A glutamate on a short helix stands out from the largely nonpolar patch around it on uL23, a protein of the large ribosomal subunit, here from Thermoprotei. This patch is the site for a nanobody of 118 residues. All the structures and binding effects that follow are computed, not measured.

Target sequence: MSVIRRFVLTEKALMLAEKENKITIIVDRSATKGVIKEQVEKLYGVKVEKVNTLITSRGEKKAIVKLAKENNAFDLLSRLGLL

Starting nanobody: EVQLVESGGGLVQPGGSLRLSCAASDYTNVLYIMGWYRQAPGKGREFVAAIFVSGSTFYADSVKGRFTISRDNSKNTVYLQMNSLRAEDTAVYYCAAADRDGGSFDYWGQGTQVTVSS

Folding the sequences together gives this model.
Amino acid sequence: MSVIRRFVLTEKALMLAEKENKITIIVDRSATKGVIKEQVEKLYGVKVEKVNTLITSRGEKKAIVKLAKENNAFDLLSRLGLL
Amino acid sequence: EVQLVESGGGLVQPGGSLRLSCAASDYTNVLYIMGWYRQAPGKGREFVAAIFVSGSTFYADSVKGRFTISRDNSKNTVYLQMNSLRAEDTAVYYCAAADRDGGSFDYWGQGTQVTVSS
Repeated sequence: MSVIRRFVLTEKALMLAEKENKITIIVDRSATKGVIKEQVEKLYGVKVEKVNTLITSRGEKKAIVKLAKENNAFDLLSRLGLL
Repeated sequence: EVQLVESGGGLVQPGGSLRLSCAASDYTNVLYIMGWYRQAPGKGREFVAAIFVSGSTFYADSVKGRFTISRDNSKNTVYLQMNSLRAEDTAVYYCAAADRDGGSFDYWGQGTQVTVSS
């Protein structure tokens, strides 16, 4: 069962994908950075360099996931049909 | 209710140029995002380019350096300048828009055919 609920595709999230190689996702409140890293790598076939999390004003856990340089975040979003 | 009307499609030789336009009719507010998708026969719809009201632009890798998206906020109109066209750019090009950030596109045009052939 995945802790990943959805991708965030706001202007800021797309800028992060293009400029900083980061994807932005909403995850279960209980998800740890380690679990998020593991599931992103497993589900999407990428390597994760770093995970930062925060709680939004709506009470959701948002993860900003930096991919390793051999992966391209914007290409991932396109390949998944999220664009 | 927003209606998107594309224009500018046609037949062009490889290496040529076309400029697509898309005007939003019956809309008094500024559209937050406008963009272009394309669909070739037998393929799924592919993202081409998008532009936010802020002026931020995004392009598919396959078109970077060849295509330029721009908008005229006073007319709620988006443009796609397509240079150095290739046979692989042949598709129906769809205009798309949304009036809010963070979602899928809500409004779609009927499409305009672009054919690149010698």

Residues are numbered sequentially along each chain, not by an antibody scheme. The glutamate is the target's E11, which lies in helical structure, as do L14, M15, E18 and F74. Loops contribute L9, T10 and the terminal G81, L82 and L83. The nanobody meets this surface with CDR2, CDR3 and framework residues, including Y37 and F47. Every substitution below is in the nanobody, and its contact partners belong to the target. Each variant is made from, and compared with, the best design so far, called the working design.

The first variant is S54→I + G102→R. In CDR2, S54 hydrogen-bonds to E11, while G102 in CDR3 grazes L9 and T10. Owing to these substitutions, the complex is predicted to weaken. No reliable binding geometry emerges, but isoleucine cannot replace the serine's hydrogen bond, and arginine may crowd the loop.

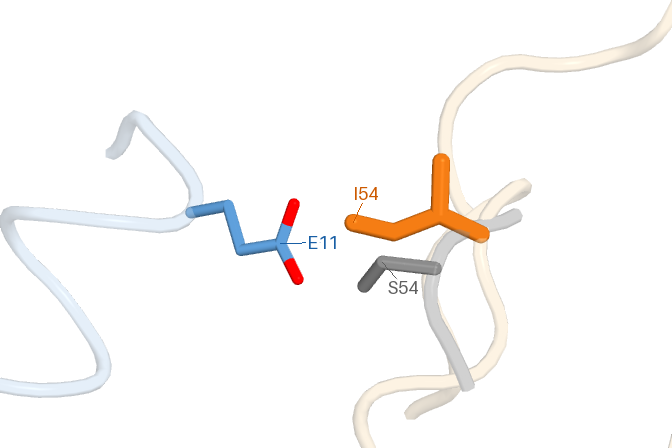
S54→I beside target E11, with the old side chain gray, the new one orange and target residues blue. Only one of the repeated predictions is pictured each time, with dashes for its possible hydrogen bonds; the discussion ignores those that don't recur across predictions.

S56→D + F58→G alters CDR2, where S56 also hydrogen-bonds to E11 and F58 lies across L14, M15, E18 and F74. Following this change, the complex shows greatly impaired predicted binding, and its arrangement is uncertain. Aspartate would set one negative charge against another, and glycine removes a broad nonpolar contact. Either could be responsible.

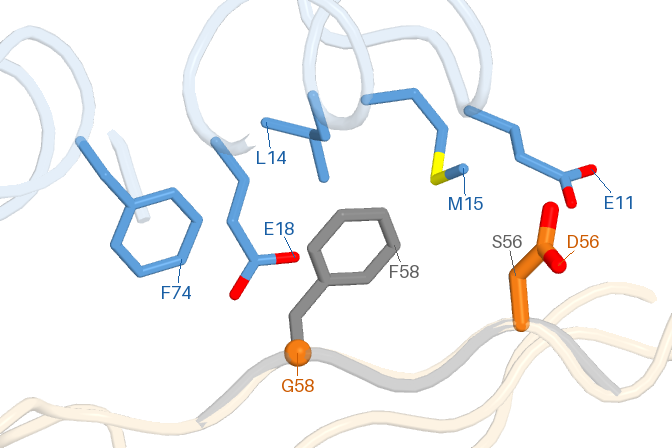
S56→D + F58→G, laid onto the earlier design's pose, with target E11, L14, M15, E18 and F74.

In F52→L + D101→L, leucines replace a CDR2 ring resting on E11 and L14 and a CDR3 aspartate that touches T10 and hydrogen-bonds to the E11 backbone. For this variant, predicted binding deteriorates. The nanobody cannot be placed with confidence, though leucine offers neither a flat face nor a side-chain hydrogen bond.

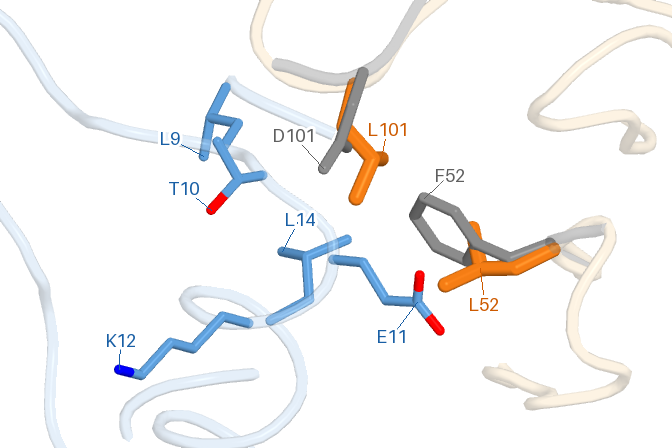
F52→L + D101→L, laid onto the earlier design's pose, near target T10, E11 and L14.

D101→W + G102→S changes the neighboring CDR3 residues that face the L9–E11 stretch. With these substitutions, the complex is expected to stay about as stable as before. W101 still touches T10 and now hydrogen-bonds to the L9 backbone, while S102 makes no lasting contact. One backbone bond may compensate for the other, but with no gain the variant is not kept.

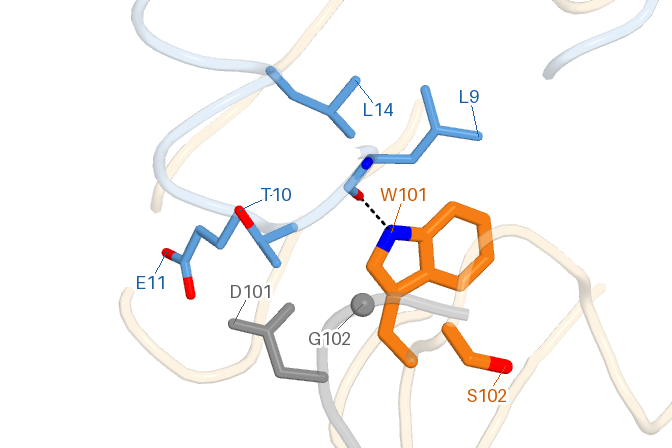
D101→W + G102→S near target L9, T10, E11 and L14.

F52→L + Y59→N again takes the ring away from E11 and L14, this time along with a CDR2 tyrosine that only brushes F74. Following these substitutions, the complex shows impaired binding in the model and has no well-defined geometry. Suspicion falls on L52, common to both weakened leucine variants, although neither tests it alone.

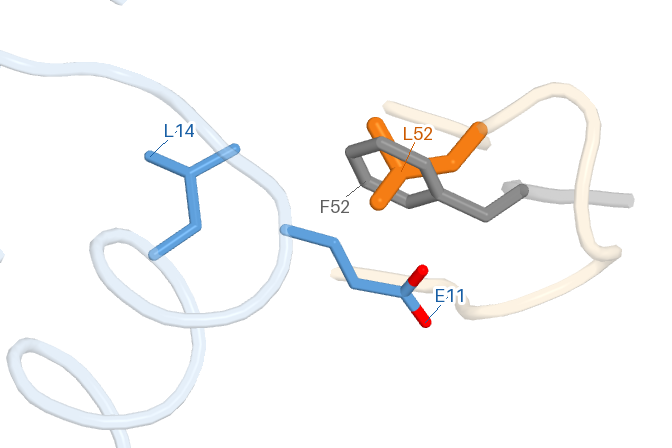
F52→L beside target E11 and L14.

Y32→H + S104→R replaces residues in CDR1 and CDR3 that make no regular contact with the target. For this variant, predicted binding improves, and it becomes the working design. H32 just reaches E11, and R104 has no steady partner. The contacts do not explain the gain, although added positive charge may suit a site bearing glutamates.

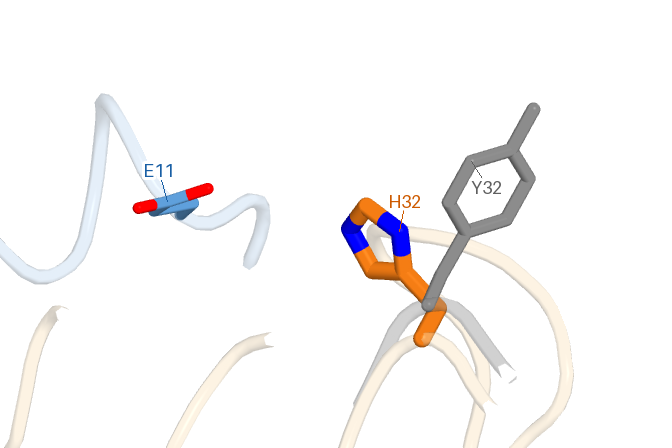
Y32→H near target E11.

S56→Y + F58→Y puts tyrosines in place of a serine bonded to E11 and the ring covering L14, M15, E18 and F74. Owing to this pair, the complex is predicted to weaken greatly, and no dependable placement is found. Position 58 gains only a hydroxyl, so the much larger growth at 56 is the likelier cause.

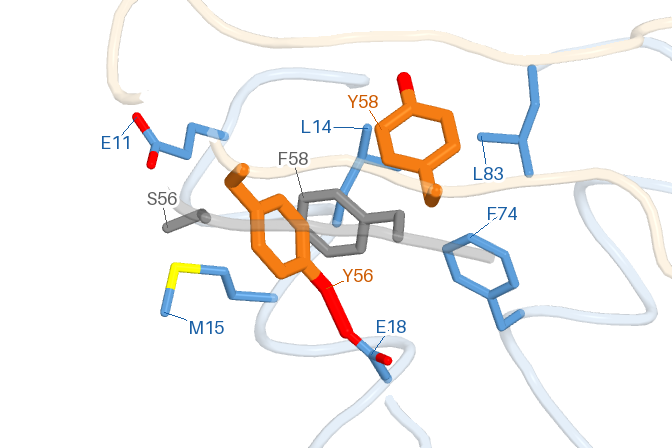
S56→Y + F58→Y with target E11, L14, M15, E18 and F74.

F52→Q + Y59→L exchanges the ring on E11 and L14 for a flexible amide and alters the light contact with F74. Following these changes, modelled binding is severely impaired. The geometry is unresolved, but the result is consistent with a need for an aromatic face at 52.

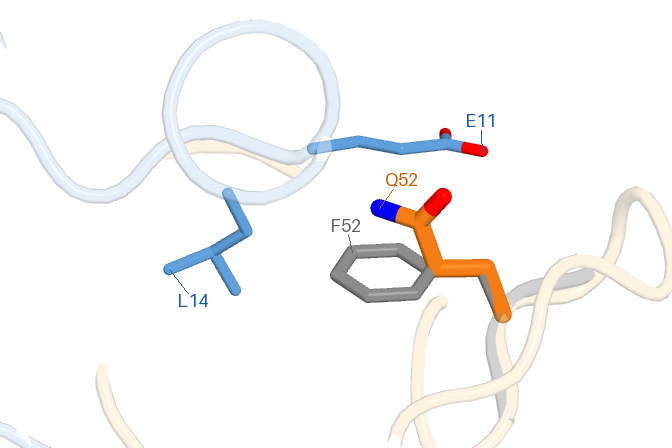
F52→Q, laid onto the earlier design's pose, beside target E11 and L14.

L31→F + I33→R changes CDR1 residues that do not consistently touch the target. For this variant, binding is predicted to improve, and both substitutions join the working design. F31 remains out of contact and R33 grazes L9. In the framework, K64 gains a salt bridge to E18, and D61 no longer lies close to the like-charged target residue D75. A small shift of the whole nanobody may therefore be improving the match of charges.

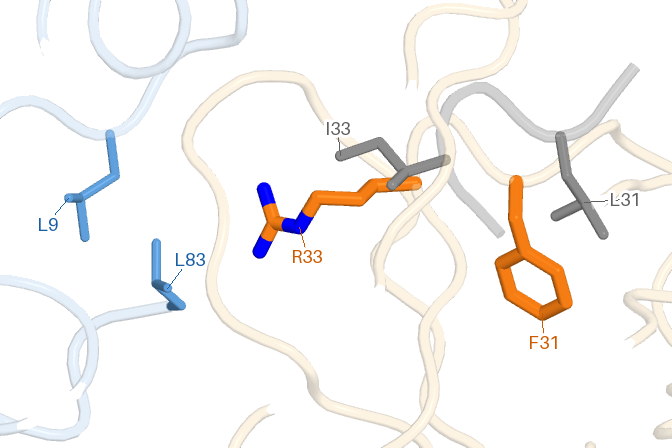
L31→F + I33→R with target L9 and L83.

S56→N + D101→Y replaces the hydrogen-bond partners of the E11 side chain and backbone, respectively. Owing to these substitutions, the computed complex weakens. N56 keeps its bond and also presses against E11, whereas Y101 touches T10 but makes no backbone bond. That missing bond is a plausible cause.

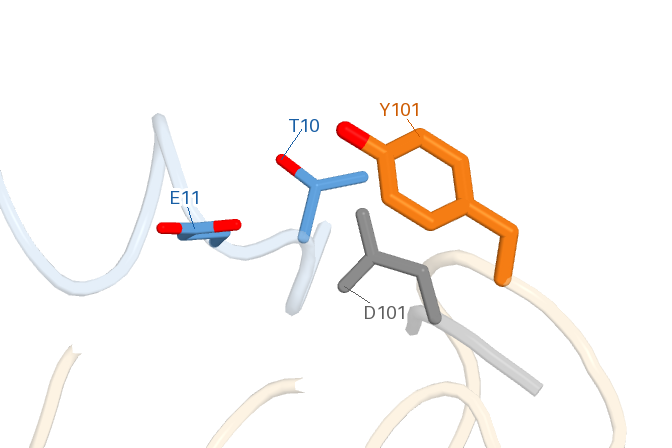
D101→Y beside target T10 and E11.

S54→Q lengthens a side chain that hydrogen-bonds to E11. Following this single substitution, the complex shows impaired predicted binding. Yet Q54 keeps the bond and lies against E11, and R33 gains a hydrogen bond to the L83 backbone. The contacts do not account for the loss. Perhaps a short serine makes its bond at less cost in flexibility.

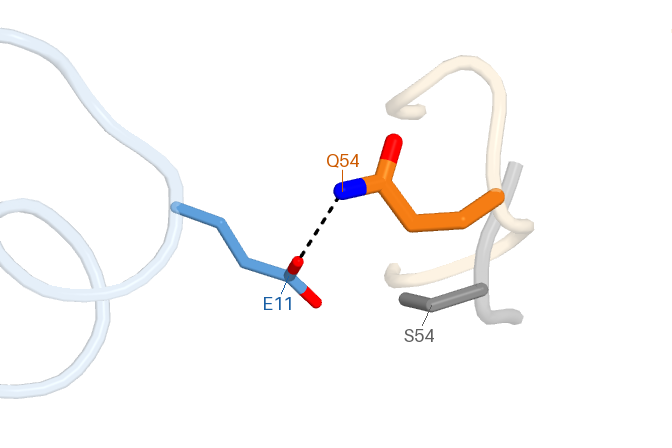
S54→Q beside target E11.

F52→R puts a positive charge where the ring meets E11 and L14. For the F52→R variant, predicted binding deteriorates sharply, leaving no trustworthy geometry. Arginine might seem a natural partner for glutamate, but this position probably serves to cover L14 and the nonpolar stem of E11. Here the loss can be assigned to position 52 alone.

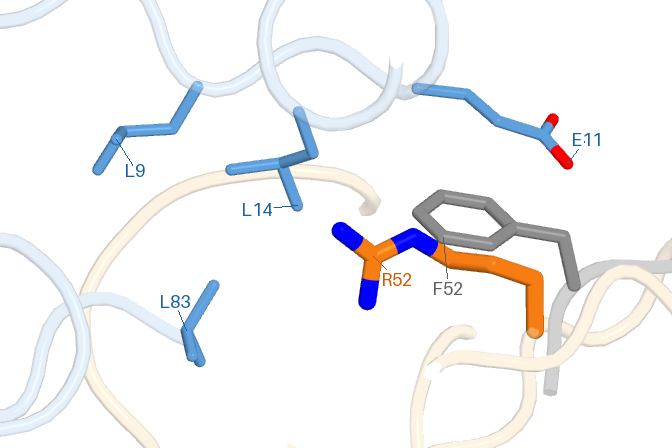
F52→R near target L9, E11, L14 and L83.

D101→Y + G102→I adds bulk where the aspartate holds T10 and the E11 backbone and the glycine skims L9 and T10. Owing to this pair, the complex is expected to weaken greatly. Y101 loses steady contact and I102 only brushes L9, though F52 now reaches T10. The bulky neighbors may keep CDR3 from lying close to the target loop.

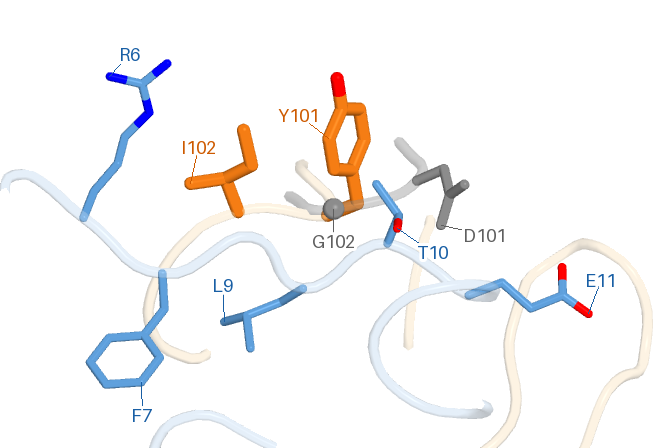
D101→Y + G102→I near target L9, T10 and E11.

F52→R + D101→E replaces the ring on E11 and L14 and lengthens the acid bonded to the E11 backbone. Following these substitutions, predicted binding is severely impaired and the placement is uncertain. R52 is very costly by itself, so little can be concluded about E101.

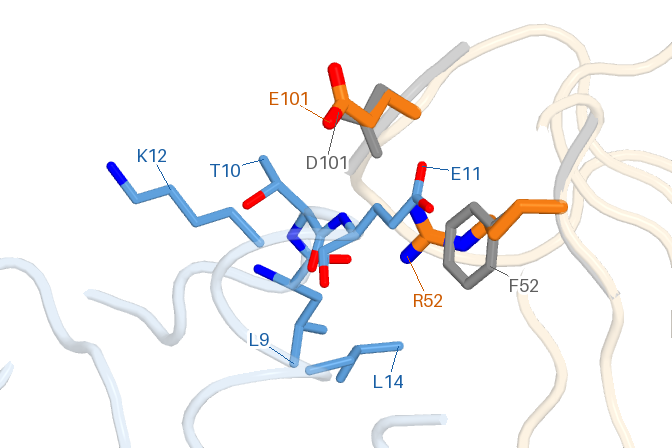
F52→R + D101→E, laid onto the earlier design's pose, near target T10, E11 and L14.

F105→G removes a CDR3 ring that, in the working design, rests against L83. For the F105→G variant, predicted binding improves greatly, and the substitution is carried forward. G105 makes no lasting contact, but its neighbor R104 now hydrogen-bonds to the backbones of G81 and L82 and lies against L82. The likely explanation is that glycine supplies the room or flexibility for arginine to reach the end of the target chain, where backbone carbonyls suit its hydrogen-bond donors.

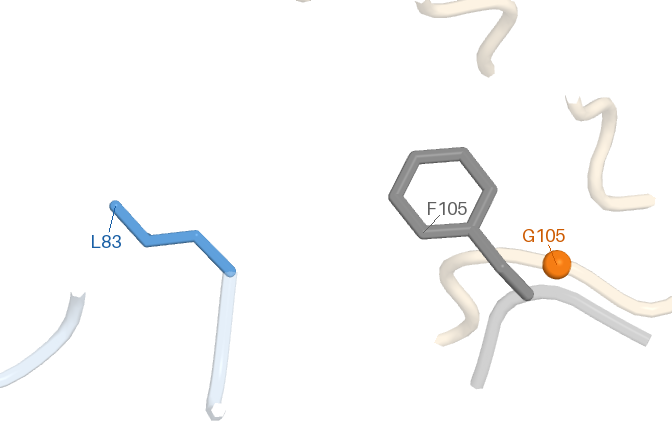
F105→G beside target L83.

Y59→I + G102→D changes residues that lightly touch F74 and the L9–T10 loop, respectively. Owing to these substitutions, the complex is predicted to weaken. Both light contacts persist, but D101 now sits close to the like charge of E11. Repulsion around the glutamate may be responsible, though I59 cannot be excluded.

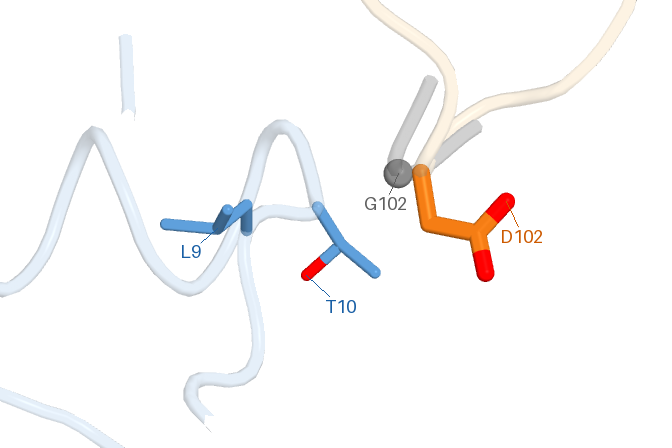
G102→D near target L9 and T10.

S54→I + F58→M replaces a hydroxyl bonded to E11 and the ring spanning L14, M15, E18 and F74. Following this change, the complex shows impaired computed binding. I54 touches E11 without a hydrogen bond, and M58 does not reach E18. F52 also leaves L14, and R104 loses its bond to L82, suggesting a looser fit across the interface.

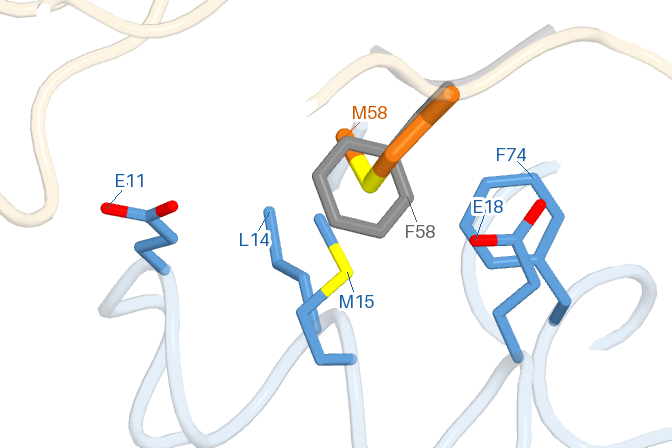
F58→M with target E11, L14, M15, E18 and F74.

F58→Y + D101→N adds a hydroxyl to that same ring and neutralizes the residue holding T10 and the E11 backbone. For this variant, predicted binding deteriorates. Both new residues retain their predecessors' contacts, so the cause is unclear. Burying a hydroxyl may be costly, or an amide may accept the backbone bond less well than a carboxylate.

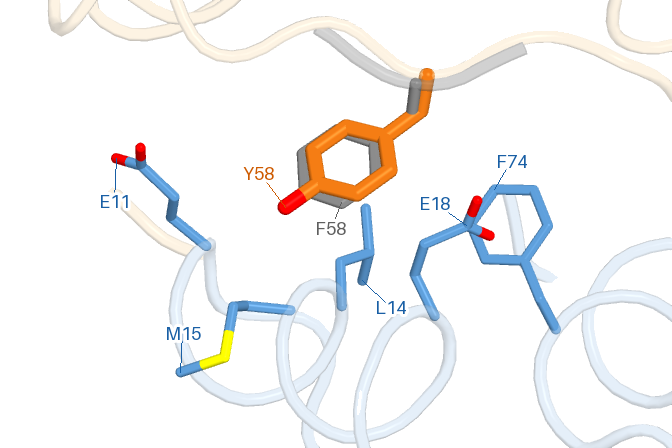
F58→Y with target E11, L14, M15, E18 and F74.

F52→Y adds a hydroxyl to the ring on E11 and L14. With this substitution, the complex is expected to hold about as well as before, and the working design is unchanged. Y52 stays against E11 but no longer lies on L14. Since the other replacements here all appear in weaker variants, the aromatic ring is probably what matters.

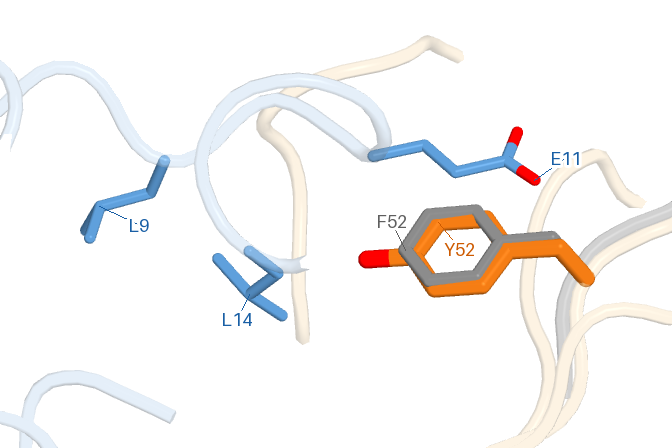
F52→Y near target L9, E11 and L14.

The best design overall carries L31→F + Y32→H + I33→R + S104→R + F105→G. It is predicted to bind far better than the starting nanobody, and its modelled interface is well defined.

Final nanobody: EVQLVESGGGLVQPGGSLRLSCAASDYTNVFHRMGWYRQAPGKGREFVAAIFVSGSTFYADSVKGRFTISRDNSKNTVYLQMNSLRAEDTAVYYCAAADRDGGRGDYWGQGTQVTVSS

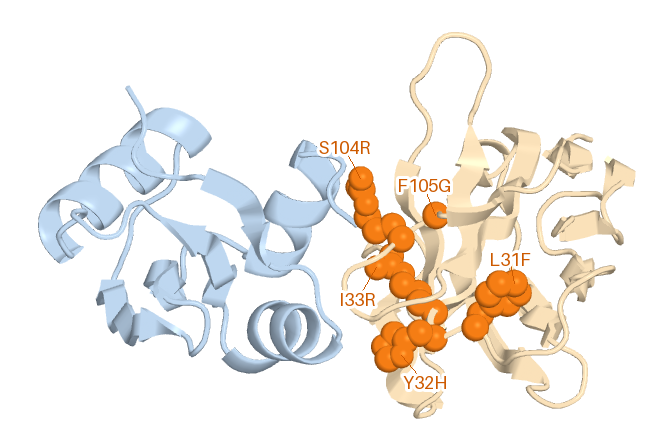
The final complex, with the target pale blue, the nanobody pale orange and side chains that differ from the start as orange spheres.

The predictions favor a binder that surrounds the target's E11 with small hydrogen-bond donors at 54 and 56 and an aromatic ring, phenylalanine or tyrosine, at 52. They favor keeping the nanobody's F58 across L14, M15, E18 and F74, and D101 against T10 and the E11 backbone. Tryptophan at 101 is tolerated alongside serine at 102. In the framework, Y37 and F47 cover the target's L83, Y37 also bonds to its backbone, and K64 pairs with E18. At the target's terminus, the preferred arrangement is arginine at 104, bonded to the G81 and L82 backbones, with glycine beside it at 105.

The predictions argue most directly against arginine at 52, glutamine at 54 and phenylalanine at 105 next to R104. Paired substitutions add more tentative warnings against other nonaromatic residues at 52, isoleucine at 54, bulk at 56 or 102, replacing F58, and further negative charge near the target's E11.